A binder for this site on a Nif11 family protein from Thiobacillus sp. has to satisfy two kinds of chemistry at once. The mostly helical surface offers small and nonpolar side chains, which invite close packing, right beside glutamates and arginines, which are costly to bury without a partner. The binder is an antibody Fv. Its structures are models, and each effect on binding comes from calculation rather than experiment.

The target sequence is: MLKAALERDTQNRPFEKSIKQFGEIVMAEPALLAKLEETRDANSFIATYCKLASEKGIHFTPDDMRIVVQEQKQGSNWVIPKAVLNIVRERF

The starting Fv is: VH: QVQLVQSGAEVKKPGSSVKVSCKVSGGSFDSFNLNWVRQAPGQGLEWMGRIIPVFGAANYAQKFQGRVTITADESTSTAYMELSSLRSEDTAVYYCARLLRARDLNIWGQGTMVTVSS VL: DIQMTQSPSSLSASVGDRVTITCQASQDISNELNWYQHKPGKAPNLLISDASTLHTGVPSRFSGSGSGTHFTFTISSLQPEDIATYYCQHKDENFIITFGQGTKLEIK

This is the structural model for those sequences.
Amino acid sequence: MLKAALERDTQNRPFEKSIKQFGEIVMAEPALLAKLEETRDANSFIATYCKLASEKGIHFTPDDMRIVVQEQKQGSNWVIPKAVLNIVRERF
Amino acid sequence: QVQLVQSGAEVKKPGSSVKVSCKVSGGSFDSFNLNWVRQAPGQGLEWMGRIIPVFGAANYAQKFQGRVTITADESTSTAYMELSSLRSEDTAVYYCARLLRARDLNIWGQGTMVTVSS
Amino acid sequence: DIQMTQSPSSLSASVGDRVTITCQASQDISNELNWYQHKPGKAPNLLISDASTLHTGVPSRFSGSGSGTHFTFTISSLQPEDIATYYCQHKDENFIITFGQGTKLEIK
Repeated sequence: MLKAALERDTQNRPFEKSIKQFGEIVMAEPALLAKLEETRDANSFIATYCKLASEKGIHFTPDDMRIVVQEQKQGSNWVIPKAVLNIVRERF
Repeated sequence: QVQLVQSGAEVKKPGSSVKVSCKVSGGSFDSFNLNWVRQAPGQGLEWMGRIIPVFGAANYAQKFQGRVTITADESTSTAYMELSSLRSEDTAVYYCARLLRARDLNIWGQGTMVTVSS
Repeated sequence: DIQMTQSPSSLSASVGDRVTITCQASQDISNELNWYQHKPGKAPNLLISDASTLHTGVPSRFSGSGSGTHFTFTISSLQPEDIATYYCQHKDENFIITFGQGTKLEIK
């Protein structure tokens, strides 16, 4: 019962791996973090994050990002680096 | 409500060093791209360098390379700019700033007057 | 290595005059040029970004135009509170920042 629910959640969320992967690239490239800091609001931040990831061959959607950001602000997920989440907090 | 609060005015002798602080409040210090800019009397604005605290490494304007050191202390949310081998032409107001294109995120410290005289 | 050259270095004009300041970049910078106003005793104030984007709260008498290497900043009708030094500024893709030399604006 609990085991099956955990397996279903894992199977339904492949975007978490992709978001984590791109977050690691951001933390290796100061220019990427600086571009993200230039964004004006939450929507433009998320759109820029997805666009920069796509340029690196990593794909996820704005809705995927909103799910992960919300859970991480509530302390139930950790796929986004702290420095990236801090930019998001300023925008919300 | 991000604020950049700088240390107070200093009077220094030629050949010495000065270290100006910039305390960040109301935001997330680690991810800020923090810049240092100065203005000597009767002169224009000069960019000195920048740091993003989480990365620790700074970039410097060529003019100041070798004389300026920019650092950050995450535990106190404070950035520092140290200028060595001071000369009279280093007399200036020194600013820390976020130089973002969004005007509400373009935020400057109050400035720190550094006077270099014998 | 980008240099920003402003013209003129100083300017004296009457209230109501149209004021024009130019900025020349040493290489093509597309539209990546900002304009700042700096009044004595205050921190610099961002007025215009990306050559022509006027920010909320900035009076509509301020404008900017240009692309490539030649940029223009205009005050359509000079007011007494516009006494300041004006700077063009560029930030490159490595986040190296260059300011123009500045234009000091005075009222006759």

H: and L: mark the heavy and light chains, unprefixed residues belong to the target, and numbering runs sequentially along each chain. In the starting model, CDR-H2 covers the stretch from Met27 to Leu33, while CDR-H1 lies along Lys82 to Ile87. CDR-H3 faces the charges of Glu37, Glu38, Arg40 and Glu90, and CDR-L3 reaches Ala34 and Glu38. Each mutant is compared with the parent sequence, the best design so far.

The mutant H:p.Arg98Phe/H:p.Arg101Lys, in CDR-H3, underperforms badly in silico. In the parent, H:Arg98 forms salt bridges with Glu37 and Glu90, despite the like charge of Arg91 nearby. H:Arg101 pairs with Glu38 and adds a backbone hydrogen bond. Phenylalanine removes a charge, and lysine keeps one but lacks arginine's broad hydrogen-bonding head. The mutant cannot be placed reliably, so the cost cannot be divided between them.

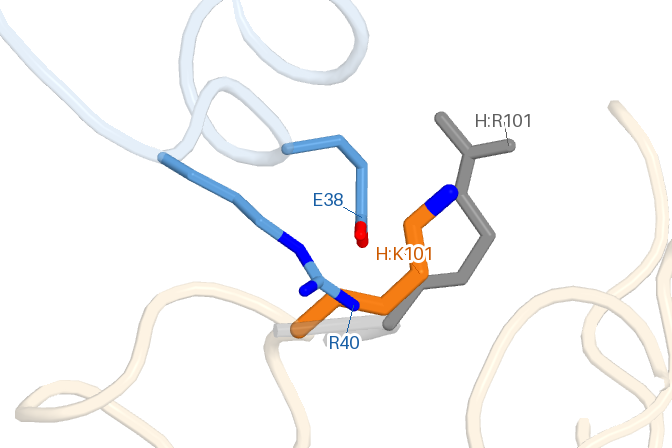
H:p.Arg101Lys is shown near Glu38 and Arg40, with the old side chain gray, the new one orange and target residues blue. The close-ups each come from a single predicted structure, whose polar contacts are dashed; the text counts only contacts that most of the models share.

With H:p.Ser31Phe/H:p.Phe32Ser in CDR-H1, predicted affinity falls steeply. The parent's H:Ser31 rests against Ala83 and Ile87, whereas H:Phe32 only grazes Glu37 and Glu90. Moving the ring one position along might crowd the helix or remove support from the loop, but the modelled complex is too uncertain to tell.

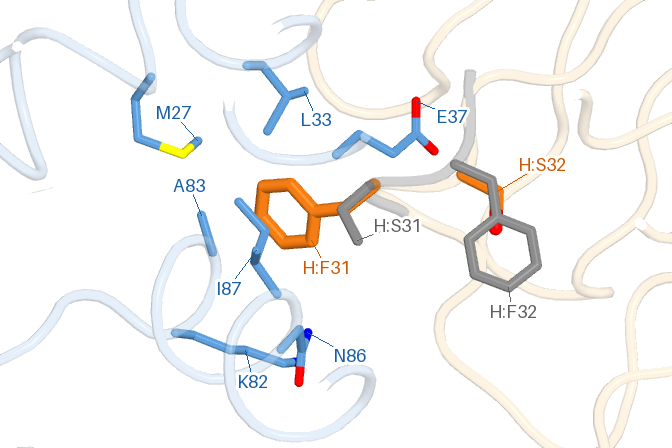
H:p.Ser31Phe/H:p.Phe32Ser is shown with target residues including Glu37, Ala83 and Ile87.

For L:p.Phe95Leu in CDR-L3, computed binding goes up. Phenylalanine lies across Ala31, Ala34 and Lys35; leucine keeps the alanines and trades Lys35 for Pro30. H:Arg98 also gains packing against Glu37. A compact, branched side chain probably fits this shallow nonpolar patch better than a flat ring. This mutant becomes the parent sequence.

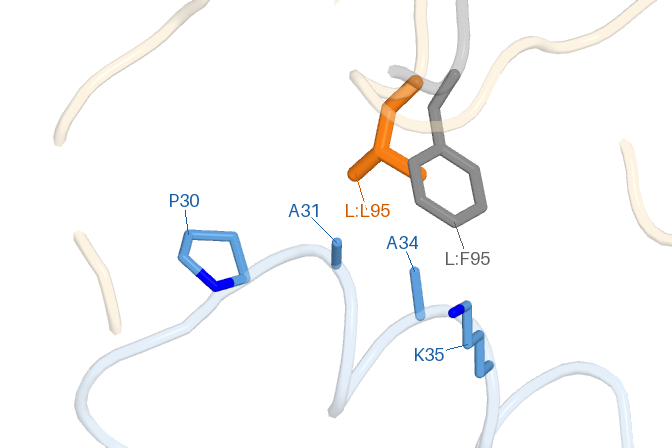
L:p.Phe95Leu is shown beside Pro30, Ala31, Ala34 and Lys35.

H:p.Ile52Phe/H:p.Leu100Glu is predicted to be very harmful. In the parent, H:Ile52 of CDR-H2 touches Pro30, and H:Leu100 of CDR-H3 lies against Glu37 and Glu38. No dependable binding mode emerges. A carboxylate beside those glutamates would be expected to repel them, though the added bulk at H:52 may also contribute.

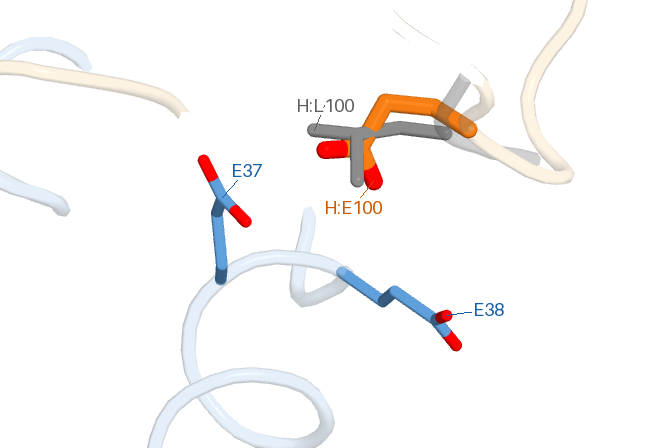
H:p.Leu100Glu is shown next to Glu37 and Glu38.

Predicted affinity increases with H:p.Ser31His/H:p.Ala57Lys. Where H:Ser31 hydrogen-bonds to the backbone of Ala83, histidine spans Ala83, Asn86 and Ile87 and hydrogen-bonds to Glu90. H:Asp30 gains contact with Ala83, while H:Asn33 loses its backbone hydrogen bond to Glu37 and H:Arg98 its packing there. Neither residue at H:57, in CDR-H2, engages the target consistently. A polar ring plausibly suits this mixed surface, although the pair does not isolate its effect. Both substitutions are carried forward.

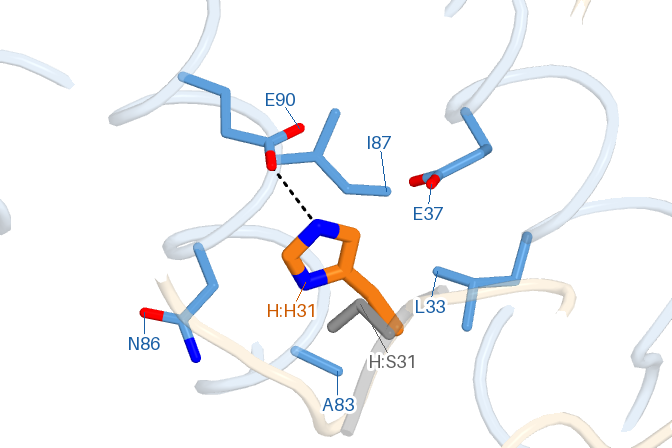
H:p.Ser31His is shown with target residues including Ala83, Asn86, Ile87 and Glu90.

Computed binding goes down sharply with H:p.Phe55Gly in CDR-H2. The ring covers Met27, Glu29, Pro30 and Leu33, and glycine keeps no lasting hold on any of them. H:Asn33 recovers its bond to Glu37, evidently too little to compensate. As a lone substitution, this is good evidence that the ring matters, most likely by burying nonpolar surface.

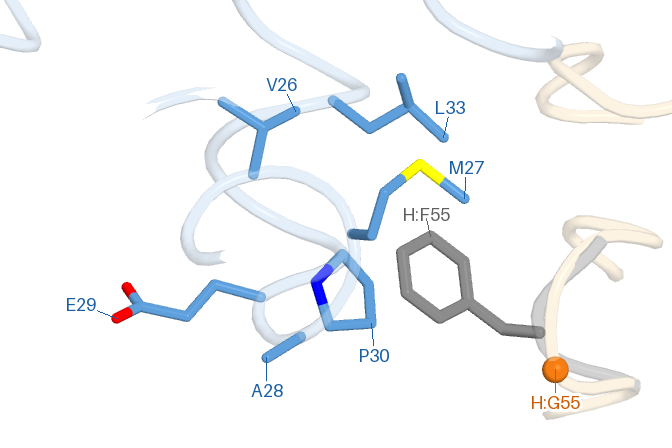
H:p.Phe55Gly is shown against the target stretch from Val26 to Leu33.

H:p.Phe32Met/L:p.Glu32Ser outperforms the parent in silico. Methionine in CDR-H1 only brushes Glu37 and Glu90, as phenylalanine does, and position L:32 in CDR-L1 stays clear of the target with either residue. The contacts do not explain the gain, though shedding a negative charge could help against an acidic site. Both substitutions join the parent sequence.

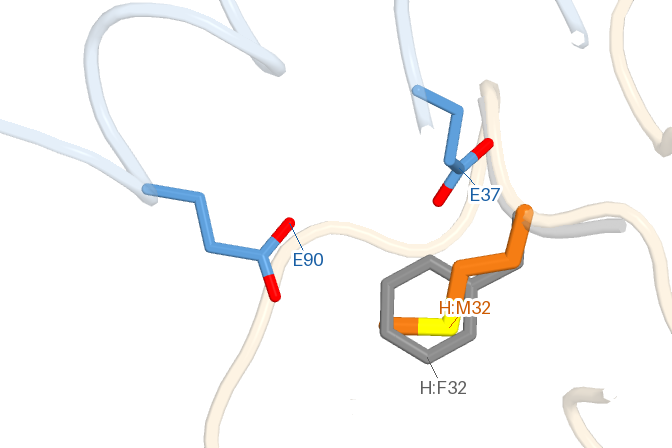
H:p.Phe32Met is shown near Glu37 and Glu90.

The pair H:p.Val54Phe/H:p.Arg98His brings a large fall in predicted affinity. H:Val54 of CDR-H2 sits between Met27 and Ala83, where a ring may not fit. Histidine at H:98 is shorter than arginine and mostly neutral, so it is unlikely to preserve the salt bridges to Glu37 and Glu90. The model settles on no convincing arrangement, and either substitution could be responsible.

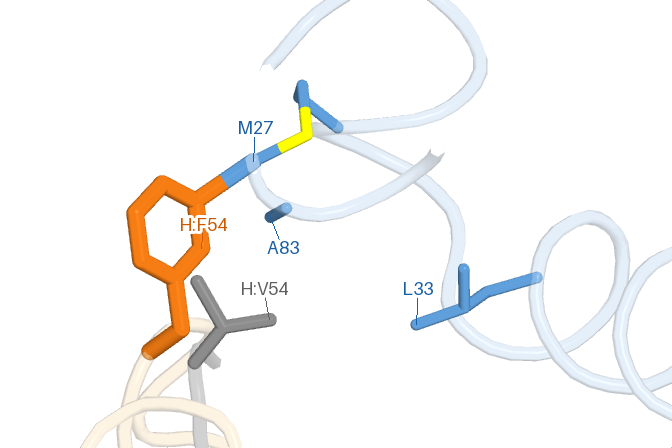
H:p.Val54Phe is shown among Met27, Leu33 and Ala83.

H:p.Phe29Ile/H:p.Asp104Glu/L:p.Ile97Val is predicted to be helpful. Of these positions, only H:104 in CDR-H3 steadily meets the target, forming a salt bridge with Arg40 both before and after. H:29 in CDR-H1 and L:97 in CDR-L3 would have to act indirectly. Elsewhere, framework H:Val2 reaches Glu90, H:Asp30 settles against Asn86, and H:Asn33 regains its bond to Glu37, while H:His31 loses packing and a hydrogen bond with that glutamate. This suggests a small reseating of the heavy chain that cannot be assigned to one substitution. All three are kept.

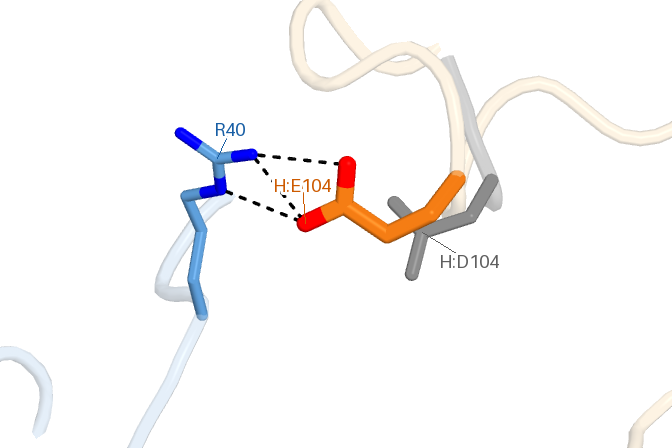
H:p.Asp104Glu is shown with Arg40.

Predicted affinity decreases for H:p.Asp30Ser/H:p.Arg50Leu. Serine in CDR-H1 retains the hydrogen bond to Asn86 but gives up aspartate's packing against Ala83 and Asn86. Leucine in CDR-H2 loses arginine's glancing contact with Pro30. The contacts of H:Val2 with Glu90, H:Ile52 with Pro30 and H:Phe55 with Ala28 also disappear, suggesting a loosening beyond the substituted positions.

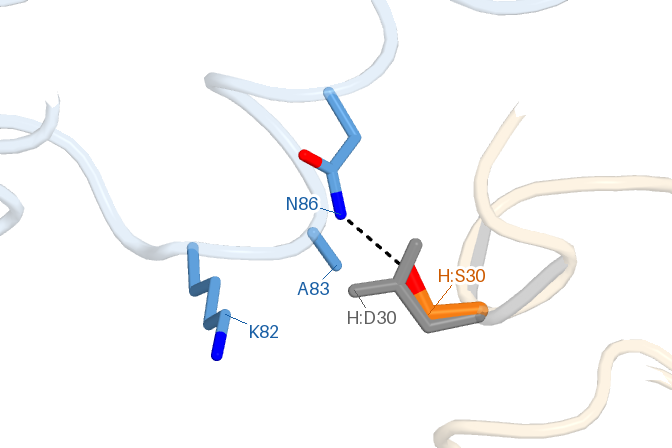
H:p.Asp30Ser is shown beside Lys82, Ala83 and Asn86.

H:p.Asp30Ser/H:p.Asn33Pro underperforms by a wide margin in silico. Besides shortening the residue against Ala83 and Asn86, it replaces H:Asn33, which makes a backbone hydrogen bond with Glu37. Proline has no amide hydrogen and restricts the main chain, so it may distort the end of CDR-H1. With no trustworthy model of the complex, that remains an inference.

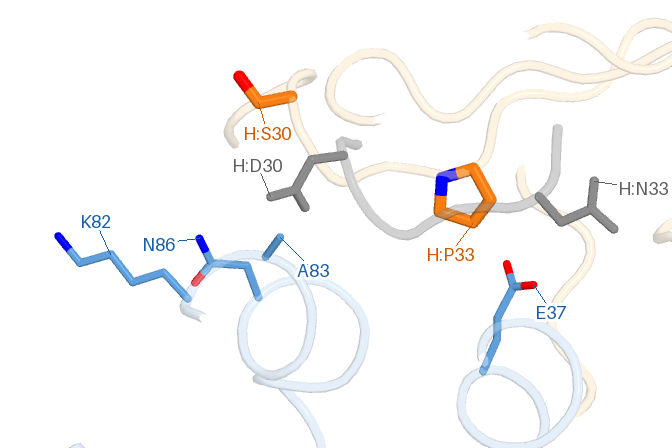
H:p.Asp30Ser/H:p.Asn33Pro is shown with Glu37, Lys82, Ala83 and Asn86.

For H:p.Ser28Tyr/L:p.Lys91Ala/L:p.Leu95Thr, computed binding goes far down. In the parent, H:Ser28 of CDR-H1 nestles against Asn86 and hydrogen-bonds to it. In CDR-L3, L:Lys91 pairs with Glu38 and L:Leu95 covers Ala34. The mutant enlarges a small polar residue, deletes a charge and shrinks a hydrophobic contact all at once, and its placement is too doubtful to separate these effects.

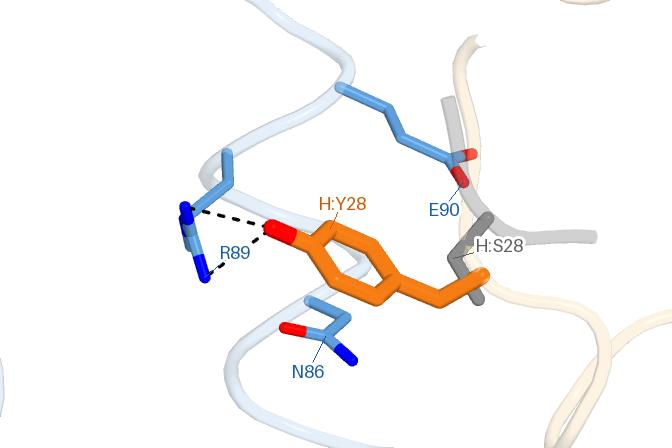
H:p.Ser28Tyr is shown near Asn86, Arg89 and Glu90.

Predicted affinity falls a long way with H:p.Ser28Tyr/H:p.Ala102Asp. Tyrosine again replaces the serine at Asn86, while aspartate replaces a CDR-H3 alanine lying against Arg40. An acid beside arginine looks attractive, but Glu38 is close and H:Glu104 already pairs with Arg40. No reliable complex is predicted. The recurring tyrosine is a suspect, though it is not tested alone.

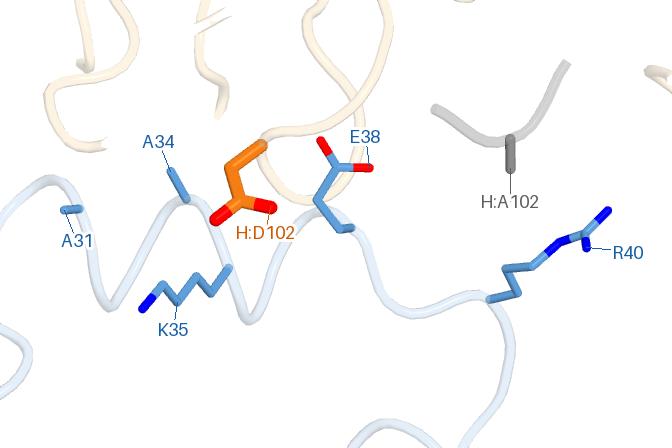
H:p.Ala102Asp, laid onto the parent's pose, is shown with target residues including Lys35, Glu38 and Arg40.

H:p.Phe55Tyr/H:p.Leu100Tyr is predicted to be strongly harmful. The parent's H:Phe55 now covers Met27 through Pro30 as well as Leu33, and H:Leu100 lies against Glu37 and Glu38. Tyrosine could bury an unpartnered hydroxyl at the first position or crowd the glutamates at the second. The predicted binding mode is too unsettled to distinguish these possibilities.

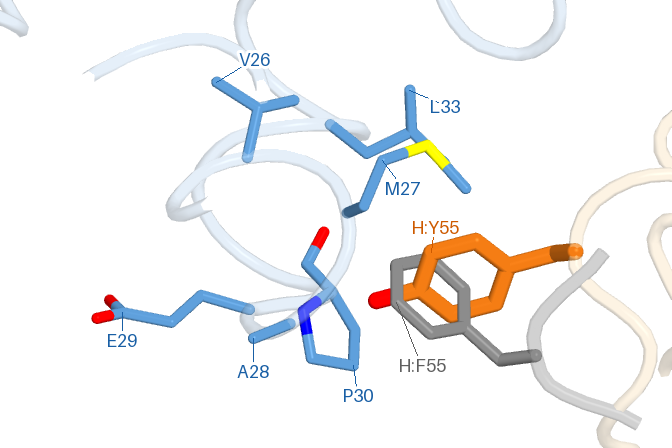
H:p.Phe55Tyr is shown against the target stretch from Val26 to Leu33.

With H:p.Asp30Ser/H:p.His31Ser/H:p.Ile52Tyr, predicted affinity decreases greatly. Tyrosine extends beyond Pro30 to Leu33 and Ala34, hydrogen-bonding to their backbone and to Glu37. Meanwhile, the serines keep hydrogen bonds to Asn86 and the Ala83 backbone but give up the packing along that helix and the link to Glu90. H:Phe55 also loses Ala28. Whatever the tyrosine's new contacts are worth, they do not rescue the combination.

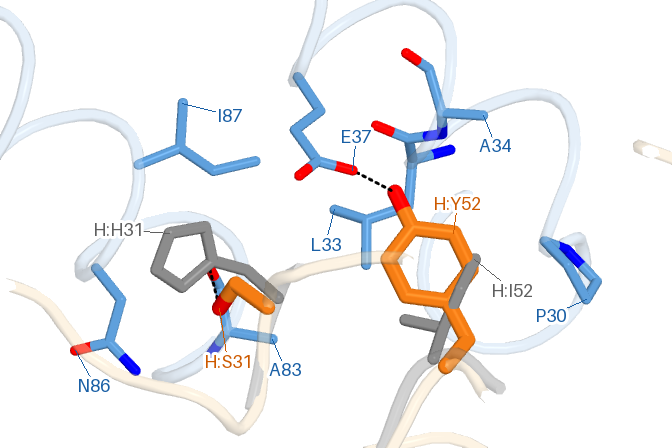
H:p.His31Ser/H:p.Ile52Tyr is shown with target residues including Pro30, Leu33, Ala34, Glu37 and Ala83.

The mutant H:p.Arg98Ser/H:p.Leu99Tyr/L:p.Glu93Asp underperforms severely in silico. H:Leu99 in CDR-H3 and L:Glu93 in CDR-L3 only skim Glu38 and Ala31, respectively, whereas H:Arg98 bridges Glu37 and Glu90. The mutant has no well-defined position on the target. Losing the arginine is the likeliest cause, consistent with the phenylalanine and histidine mutants, though each carries other substitutions.

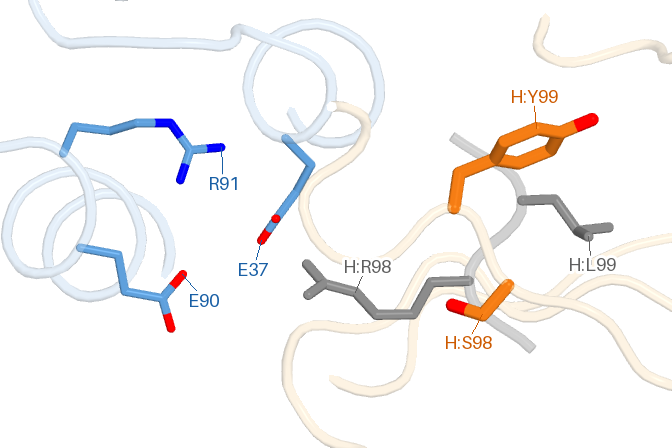
H:p.Arg98Ser/H:p.Leu99Tyr is shown near Glu37, Glu90 and Arg91.

When H:p.Ile52Phe is made alone, computed binding goes down. The ring adds Leu33 and Ala34 to the Pro30 contact, but H:Phe55 loses Ala28 and H:Asp30 loses its packing against Asn86. As with tyrosine, the extra bulk may nudge neighbors out of place. The milder loss here hints that H:Glu100 contributes to the earlier double mutant's result, although the parent sequences differ.

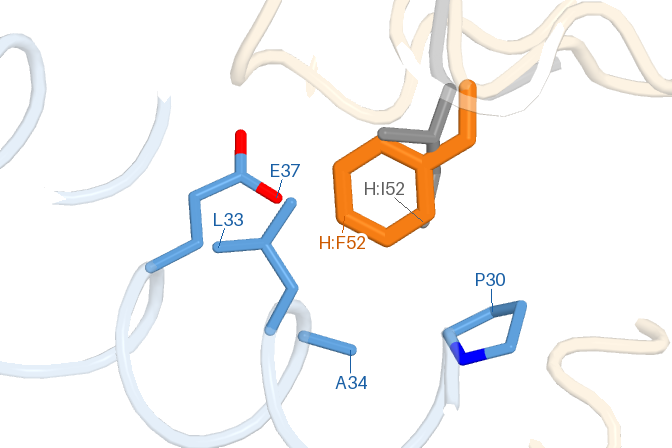
H:p.Ile52Phe is shown with Pro30, Leu33, Ala34 and Glu37.

H:p.Asp30Ser/H:p.His31Ser is predicted to be harmful. H:Ser30 keeps only the hydrogen bond to Asn86. H:Ser31 touches Leu33 and Ile87 and hydrogen-bonds to the Ala83 backbone, but no longer reaches Glu90. The smaller pair probably covers this helix less well. The loss is milder than with H:Tyr52 added, so that tyrosine appears to be a liability here despite its hydrogen bonds.

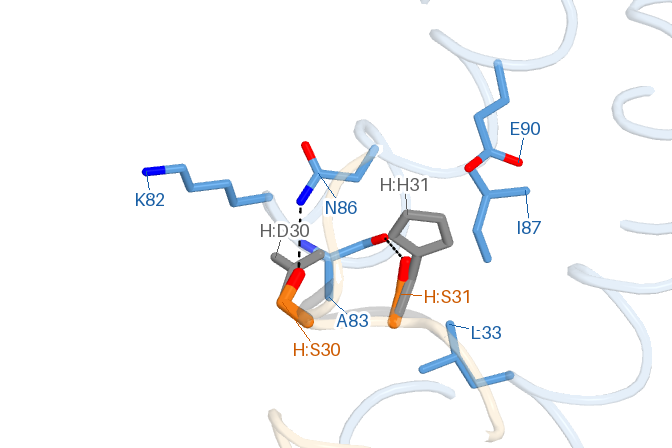
H:p.Asp30Ser/H:p.His31Ser is shown with target residues including Ala83, Asn86, Ile87 and Glu90.

The best design is therefore the parent sequence carrying H:p.Phe29Ile/H:p.Ser31His/H:p.Phe32Met/H:p.Ala57Lys/H:p.Asp104Glu and L:p.Glu32Ser/L:p.Phe95Leu/L:p.Ile97Val. It far outperforms the starting Fv in silico, and its interface is modelled with confidence.

Its sequence is: VH: QVQLVQSGAEVKKPGSSVKVSCKVSGGSIDHMNLNWVRQAPGQGLEWMGRIIPVFGKANYAQKFQGRVTITADESTSTAYMELSSLRSEDTAVYYCARLLRARELNIWGQGTMVTVSS VL: DIQMTQSPSSLSASVGDRVTITCQASQDISNSLNWYQHKPGKAPNLLISDASTLHTGVPSRFSGSGSGTHFTFTISSLQPEDIATYYCQHKDENLIVTFGQGTKLEIK

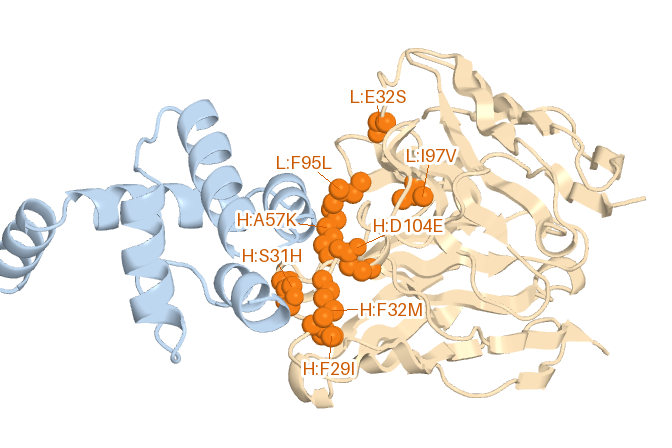
The final complex is shown with the target pale blue, the binder pale orange and side chains that differ from the start as orange spheres.

On the nonpolar part of this target, the predictions favor hydrophobic side chains of well-matched size. Single substitutions give the firmest support: phenylalanine at H:55 over Met27, Pro30 and Leu33, isoleucine rather than an aromatic at H:52, and leucine rather than phenylalanine at L:95 against Ala34. Valine at H:54 and leucine at H:100 also look worth keeping.

The remaining preferences rest on combined substitutions and modelled contacts. The glutamates appear to want positive partners, with H:Arg98 serving Glu37 and Glu90, and H:Arg101 and L:Lys91 serving Glu38. Arg40 takes an acid at H:104 and a small neighbor at H:102. Along the helix from Ala83 to Glu90, the predictions favor polar residues that also pack, namely H:Ser28, H:Asp30 and H:His31, with H:Asn33 keeping the backbone available to Glu37. They argue against removing the H:55 ring or the positive charges, adding acids near Glu37 and Glu38, putting proline at H:33, or enlarging a snug side chain merely to touch more of the target.